Researcher: The target is preprotein translocase subunit SecB from Alphaproteobacteria.

Target sequence: MAKAARPSSKESYNQAVKEAKLLDIRLTESNWEFDLSKLREIDQLQKFTNQSILDAPHFSPENGRLFGKVVCNLLITPNPATDEPDVEAQTETSQAAVDCEATYIVAFDVPKTFTSDEAIKFFESTAKFAVWPYFRSHVANLAAQSRLELPPLPLTTLLQRIRGDTD

Starting minibinder sequence: SEEAERMVAEIKAAAKNGRFAEATALLKQLDVDDDSYDSLFMAFKKLYKAGKNRKGIIKLLKLVQEKYN

The predicted pose of the binder on its target:
Amino acid sequence: MAKAARPSSKESYNQAVKEAKLLDIRLTESNWEFDLSKLREIDQLQKFTNQSILDAPHFSPENGRLFGKVVCNLLITPNPATDEPDVEAQTETSQAAVDCEATYIVAFDVPKTFTSDEAIKFFESTAKFAVWPYFRSHVANLAAQSRLELPPLPLTTLLQRIRGDTD
Amino acid sequence: SEEAERMVAEIKAAAKNGRFAEATALLKQLDVDDDSYDSLFMAFKKLYKAGKNRKGIIKLLKLVQEKYN
């Protein structure tokens, strides 16, 4: 087998990415909290979301295995008056209406010819997208069990940003 | 960058100590990238759950999310 790697280029990397396969997504940790009194009293809620890669992903070039963790967050809060100064010790402020954090292990089969940097780049660019539908479903299921009428999470602000980068 | 990391640390310290006008001014100057957003989001969420000055933290969360988008 030739040891010479093909020159790394955007086209060569993109072609190798097409050969990658998602092997597994596993929920490993979840926390779900809500405050029914805040949901019933709030005319408008603020919704915040985040996905982070937890720790560096692990790449095994011997077998082309790549895995790591994605942490997903949803925080829904009361919407404070935006034009009032923030004064300390406001007693009306309460906990989040909804607070959800979930951690997923994500595993891929990737080309053995990836460098460690390419494997990390692939994971950072791909794992969040792979996990997001699982997190949307997780939240929907938990909201149903809590009898909460939450709007669905958006398909993506992440997708919108990525499509902008492809110009 | 070292400057962005310094600004993020200063924003976190200001928010932790309830100096929201200072945190807001610094955050308005920061060019929020993926690393800054993730770091600030996690810090602000931690402060929010601690229960002190929740209205101020919500305003910072709104600002960092607006700048990131």

Modeller: Every structure and binding outcome here is a computational prediction, not a measurement.

Researcher: What does G18K do to the starting binder?

Modeller: Computed binding stays about level. The binder's Gly18 sits in a loop that only grazes the target's Glu88, and Lys18 finds no lasting partner. The starting design remains the reference, the best design so far, on which each variant is built and against which it is judged.

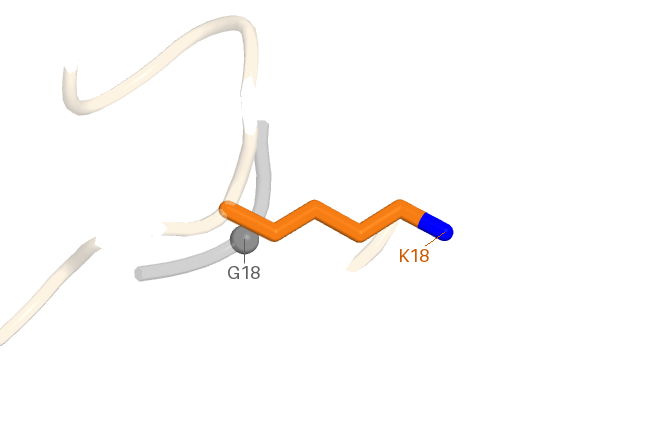
G18K, with the old residue gray and the new one orange; target residues, blue in close-ups, are too distant to appear here. In every panel, a dashed line is a polar contact in that particular model; a bond that most other predictions lack is treated as absent in the text.

Researcher: What about R54Y+K62Y, both in helix 4?

Modeller: That is a predicted loss. The binder's Tyr54 keeps arginine's contact with target Gln95 but not Ser94. Its Tyr62 still lies against target Gln46 and Phe48, without lysine's hydrogen bond to Asn79. Binder Tyr48 also loses its bond to the target's Ser94 backbone. Either edit could be responsible, and neither is kept.

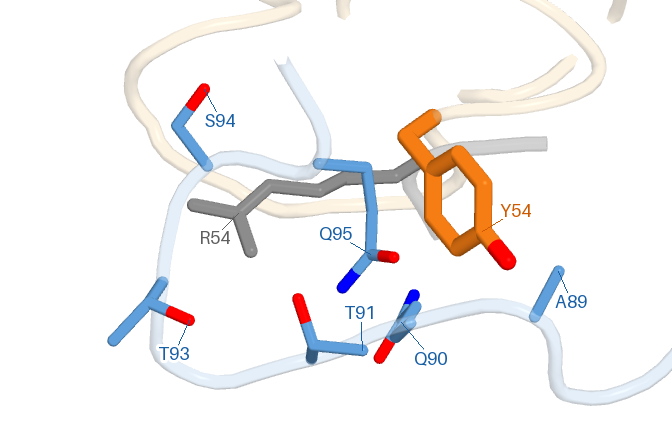
R54Y beside target Thr93, Ser94 and Gln95.

Researcher: And K45A+Y48W in helix 3?

Modeller: Computed binding goes down sharply. In the reference, binder Lys45 hydrogen-bonds to target Asn73 and pairs with Asp99. Binder Tyr48 rests against target Leu75, Thr77, Gln95 and Ala96 while bonding to the backbone of Ser94 and Ala96. Alanine lacks the charge, and tryptophan is bulkier and has no hydroxyl. Both could matter, but the variant cannot be placed reliably on the target, so its contacts are unknown.

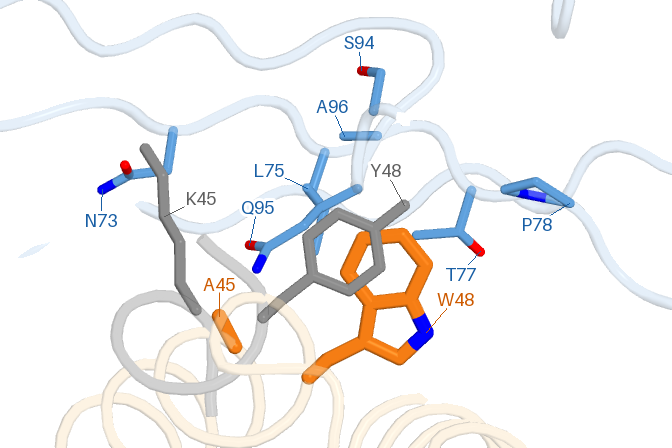
K45A+Y48W with target Asn73, Leu75, Thr77 and Ala96.

Researcher: How does Y48Q+R54Y fare?

Modeller: It is far inferior by the score. The binder's Gln48 touches only target Leu75, giving up tyrosine's other packing and its backbone hydrogen bonds. Binder Tyr54 spreads over target Thr77, Ser94 and Gln95, apparently without compensating. Losing the ring at position 48 is a plausible cause, though the pairing leaves that open.

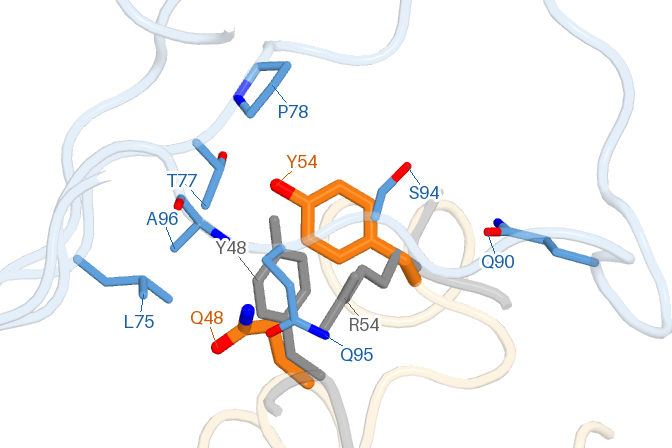
Y48Q+R54Y near target Leu75, Thr77, Ser94 and Gln95.

Researcher: What happens with K62M alone?

Modeller: The modelled interaction gets stronger, and this variant becomes the reference. The binder's Met62 gives up the hydrogen bond to target Asn79, keeps the packing against Gln46 and Phe48, and adds Pro80. A flexible, uncharged chain probably suits this largely nonpolar patch better than lysine. Elsewhere, binder Lys45 gains a salt bridge to target Glu101 and binder Ile58 reaches target Phe48, while binder Tyr48 loses its bond to the target's Ala96 backbone.

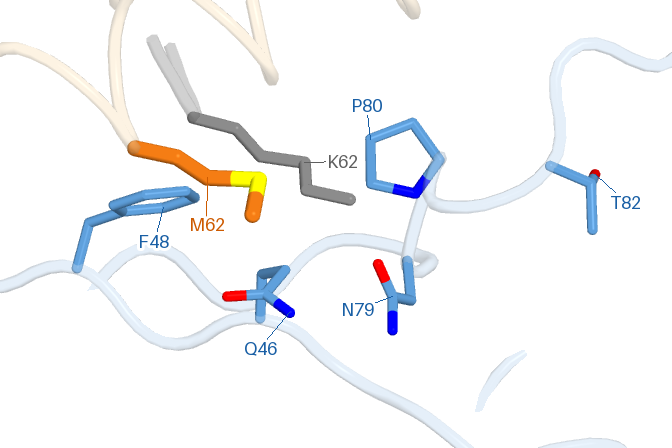
K62M among target Gln46, Phe48, Asn79 and Pro80.

Researcher: With Met62 in place, what does I58Y+L61W do?

Modeller: It brings a large predicted loss. In helix 4, Tyr58 trades isoleucine's contact with target Thr77 for Gln46 and a hydrogen bond to Asn79, while binder Trp61 adds target Leu75 to Phe48. Helix 3, however, loses contacts: its Asp38 with target Asn50, its Lys45 packing with target Asn73, and its Tyr48 with target Ala96. The extra bulk on one helix may unseat its neighbour.

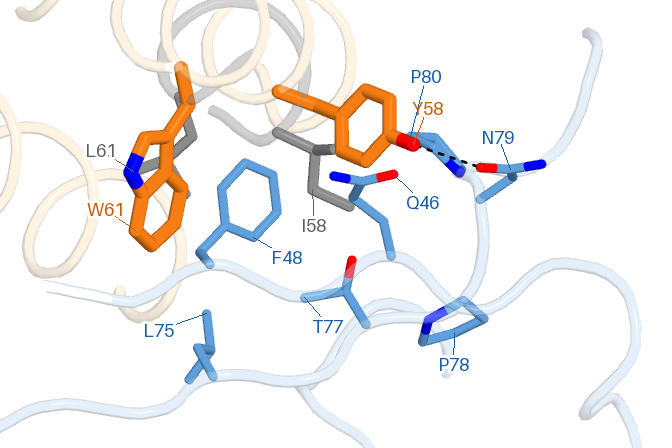
I58Y+L61W facing target Phe48, Leu75, Thr77 and Asn79.

Researcher: And D38K+K49I, which changes charges on helix 3?

Modeller: This is expected to be a much weaker binder. The binder's Asp38 hydrogen-bonds to target Asn50 and pairs with Lys128, whereas lysine retains only the packing against target Ser52. Binder Lys49 forms salt bridges with target Glu33 and Asp99, which isoleucine cannot make. Both edits remove charge pairing, so both may contribute.

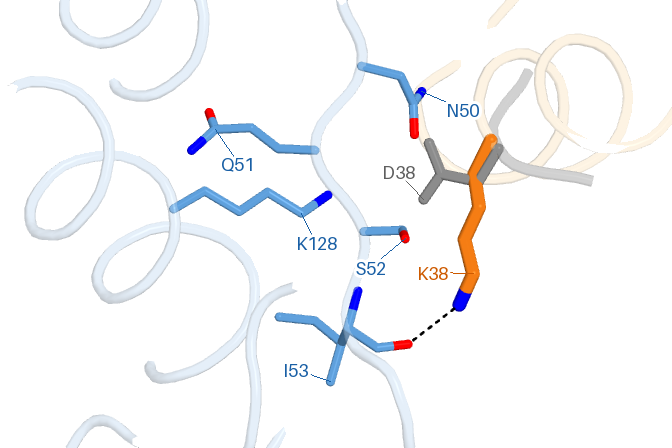
D38K with target Asn50, Ser52 and Lys128.

Researcher: What comes of K55Y+L61F?

Modeller: Computed binding goes down. In helix 4, Lys55 lies against target Pro80 and Asp86, while its tyrosine replacement meets Ala89 instead. Binder Phe61 keeps target Phe48 and adds Leu75, but binder Ile58 loses its hold on Phe48. An aromatic at position 61 again adds a contact within a poorer design, although its own effect is not isolated.

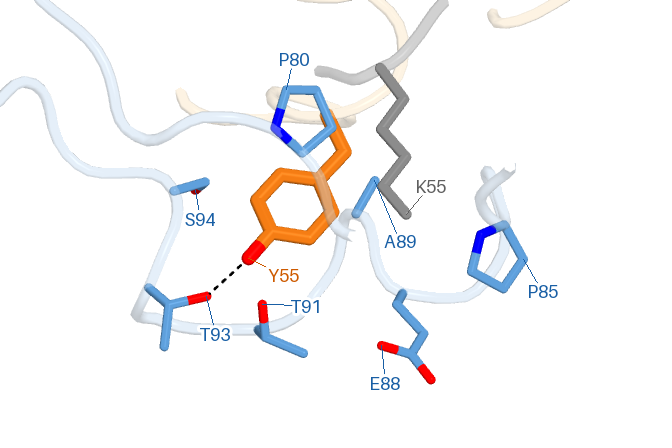
K55Y near target Pro80, Glu88 and Ala89.

Researcher: What about smaller side chains, with F41V+I58A?

Modeller: The modelled interaction gets much weaker. Phe41, in the binder's helix 3, spans target Thr49, Asn50 and Asn73, but valine reaches only Asn50. Binder Ala58 keeps target Pro80 and loses Phe48 and Thr77. The shortened side chains probably leave the interface underfilled.

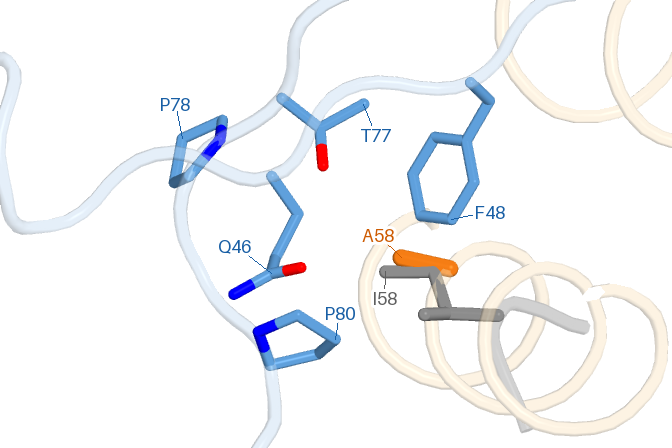
I58A opposite target Phe48, Thr77 and Pro80.

Researcher: How does R54Q+Q65R compare?

Modeller: It gives a predicted gain, and both helix 4 edits join K62M in the reference. The binder's Gln54 rests on target Ser94, as arginine does before the edit. Binder Arg65 preserves glutamine's bond to the target's Lys47 backbone and its packing against Phe48, and adds a hydrogen bond to Gln46. That bond may help, but the credit belongs to the pair.

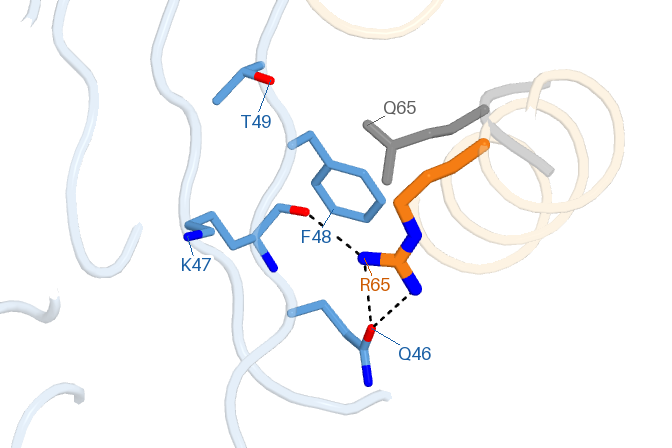
Q65R alongside target Gln46, Lys47 and Phe48.

Researcher: What does F41N do by itself?

Modeller: The predicted loss is large. The binder's Phe41 covers target Phe48, Thr49, Asn50 and Asn73 in the reference, and with asparagine no dependable binding arrangement emerges. As a lone edit, this shows that position 41 matters, probably because a small polar amide cannot replace a broad ring lying across the target's strands.

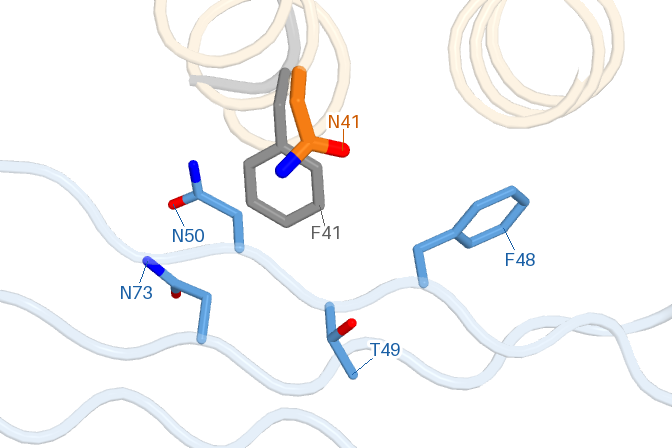
F41N laid onto the reference pose, with target Phe48, Thr49, Asn50 and Asn73.

Researcher: And N69Q, at the binder's C-terminus?

Modeller: It is about equal by the score, so the reference stands. The binder's Asn69 only brushes target Arg161, and Gln69 makes no persistent contact, leaving little to gain or lose.

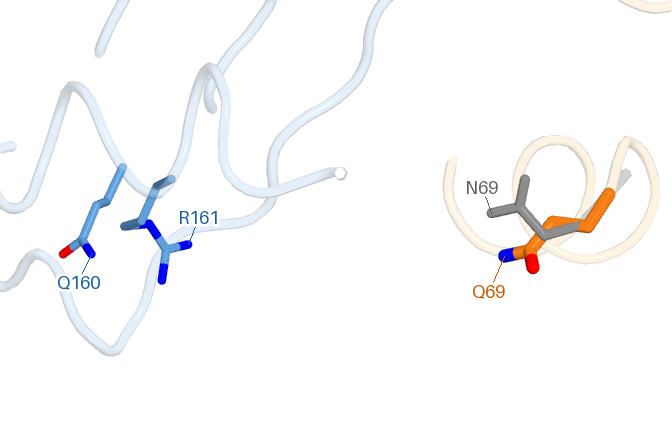
N69Q near target Gln160 and Arg161.

Researcher: What is the result of R65M+N69H?

Modeller: Computed binding falls steeply. The binder's Met65 stays against target Phe48 but loses the hydrogen bonds to Gln46 and the Lys47 backbone. Binder His69 has no steady partner, and binder Asp35 comes close to the similarly charged target Glu124. Lost bonds and repulsion are possible contributors, but the edits cannot be separated.

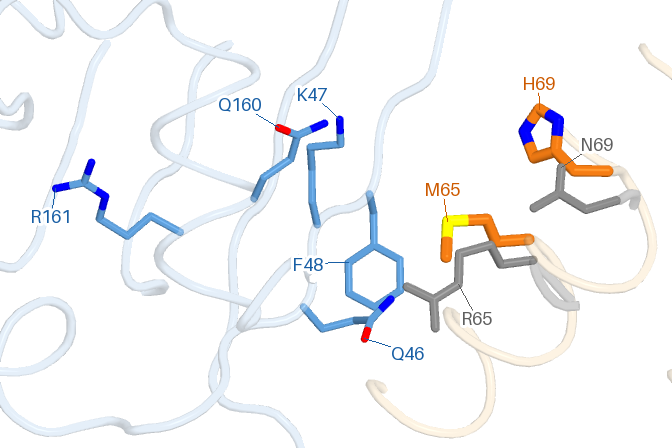
R65M+N69H with target Gln46, Lys47, Phe48 and Arg161.

Researcher: How about D38S+I58V?

Modeller: This variant is expected to be a stronger binder, and it becomes the reference. The binder's Ser38 exchanges aspartate's links to target Asn50 and Lys128 for hydrogen bonds to Ser52 and the Gln51 backbone. Binder Val58 keeps target Thr77 and Pro80 and, despite being smaller, adds Gln46 and Phe48. Compact side chains may let the helices settle closer, though either edit could supply the gain.

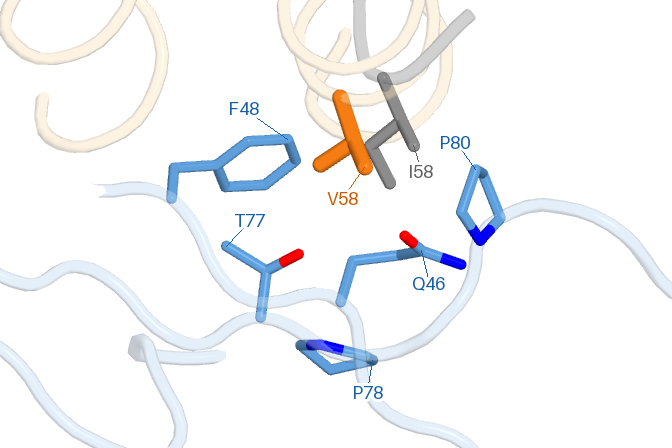
I58V among target Gln46, Phe48, Thr77 and Pro80.

Researcher: What does N53R+M62F do from there?

Modeller: It is inferior by the score. Binder loop position 53 only skims the target with either side chain. Binder Phe62 retains target Gln46 but loses methionine's contacts with Phe48 and Pro80. A rigid ring may fit here less well than a flexible chain, which agrees with the Tyr62 variant, although both carry another edit.

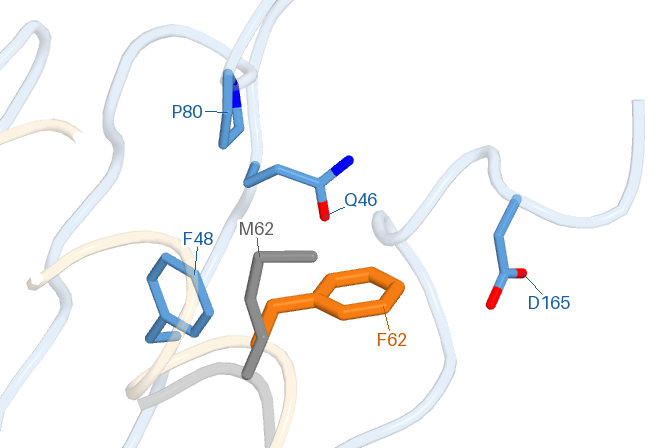
M62F beside target Gln46, Phe48 and Pro80.

Researcher: And R65F alone?

Modeller: The modelled interaction is essentially unchanged, and the binder keeps Arg65. Phenylalanine lies against target Phe48 without arginine's hydrogen bonds, and binder Phe41 loses its contact with that same residue. So those bonds are dispensable here, and their loss is not enough to explain R65M+N69H. Ring packing might compensate, but the contacts do not settle it.

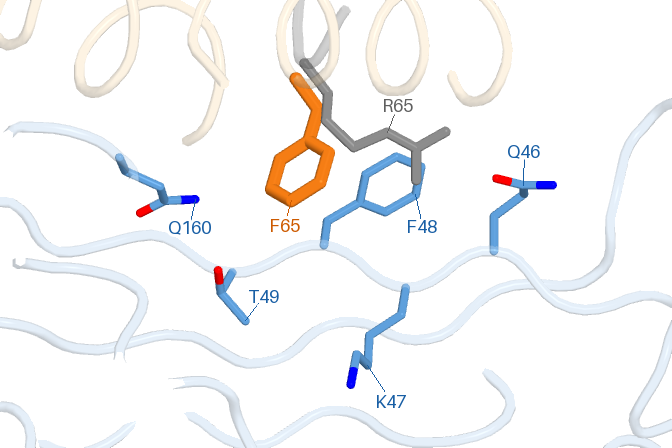
R65F next to target Gln46, Lys47 and Phe48.

Researcher: What follows from D34E+K55G?

Modeller: There is no clear predicted gain or loss, and neither edit is kept. In helix 3, Asp34 packs and pairs with target Arg161, while glutamate pairs with target Lys128 instead. Binder Gly55 loses most of lysine's contact with target Pro80. Both positions may be tolerant, or the effects may cancel.

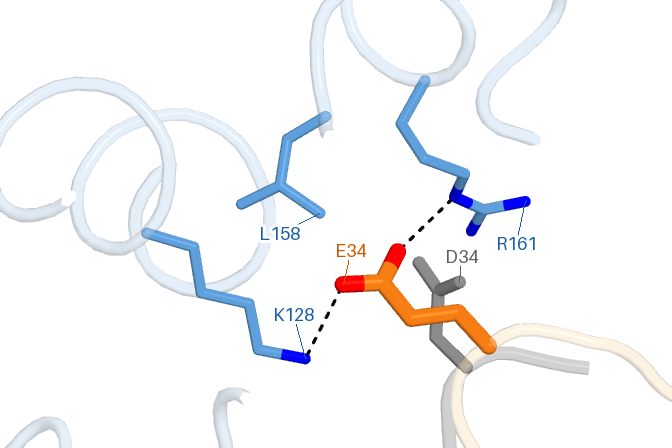
D34E with target Lys128, Leu158 and Arg161.

Researcher: What about N53G+K67Q?

Modeller: Computed binding hardly moves, leaving the reference as it is. Binder position 53 just grazes target Gln90 either way, and position 67 in helix 4 has no stable target contact before or after. New polar contacts elsewhere, including binder Lys55 with target Glu84, bring no evident benefit.

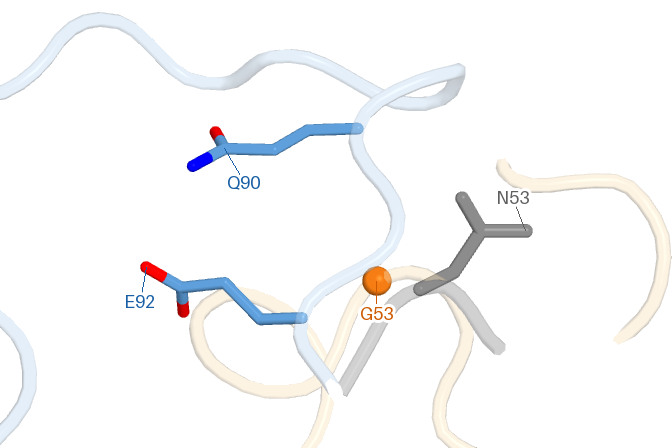
N53G near target Gln90 and Glu92.

Researcher: And F41R+M42G?

Modeller: That variant is far inferior by the score, with no trustworthy placement on the target. In the reference, binder Phe41 lies across target Phe48, Asn50, Asn73 and Leu75, whereas binder Met42 makes only glancing contact. Replacing the ring with a charged chain is a likely cause, consistent with F41N, but glycine may also destabilize helix 3.

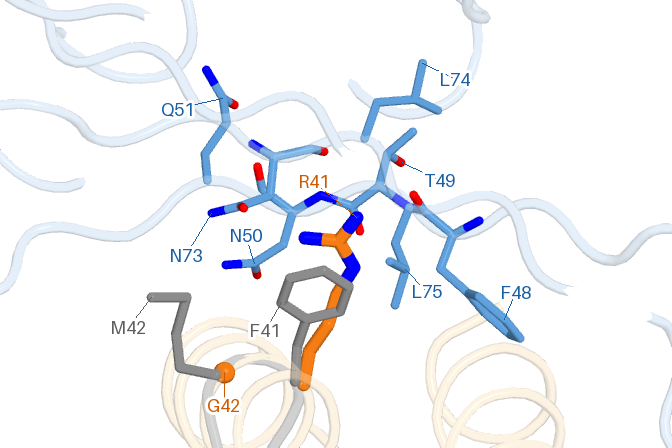
F41R+M42G laid onto the reference pose, with target Phe48, Asn50, Asn73 and Leu75.

Researcher: Which design is best overall?

Modeller: The one carrying D38S+R54Q+I58V+K62M+Q65R. It is expected to be a much stronger binder than the start, and its interface is predicted with confidence.

Final sequence: SEEAERMVAEIKAAAKNGRFAEATALLKQLDVDDDSYSSLFMAFKKLYKAGKNQKGIVKLLMLVREKYN

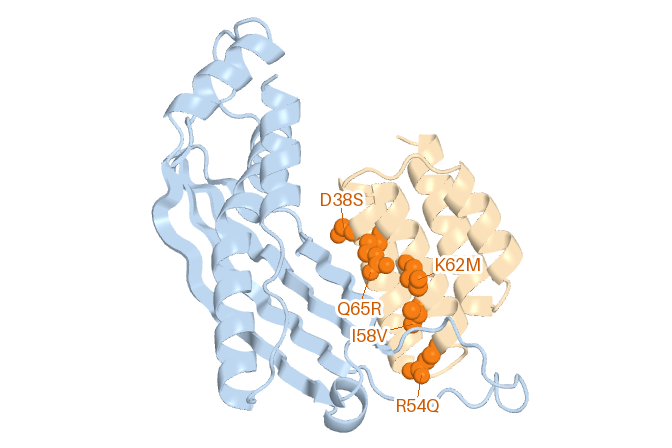
The whole final complex, with the target pale blue, the binder pale orange and the side chains that differ from the start as orange spheres.

Researcher: What does this target want from a binder?

Modeller: The predictions favor close packing of helices 3 and 4 around the target's Phe48, Leu75, Thr77 and Pro80, bordered by polar contacts.

On the binder's helix 3, the Phe41 ring has the clearest support. Paired edits also argue for keeping its Tyr48, along with its positive Lys45 and Lys49 facing the target's acidic Glu33, Asp99 and Glu101. A small hydrogen-bonding serine at binder position 38 is favored together with valine at 58.

On helix 4, the predictions favor moderately sized nonpolar side chains: Val58, Leu61 and especially Met62, whose benefit appears on its own. The binder's Gln54 and Arg65 help as a pair, though phenylalanine serves about as well at 65. Binder positions 18, 53, 67 and 69 make little contact and show no gain.

The changes to avoid, by these predictions, are small or polar replacements for the binder's Phe41, and probably replacing its Tyr48, removing the charges at 45 and 49, shrinking 58 to alanine, or putting aromatic rings at 58, 61 and 62.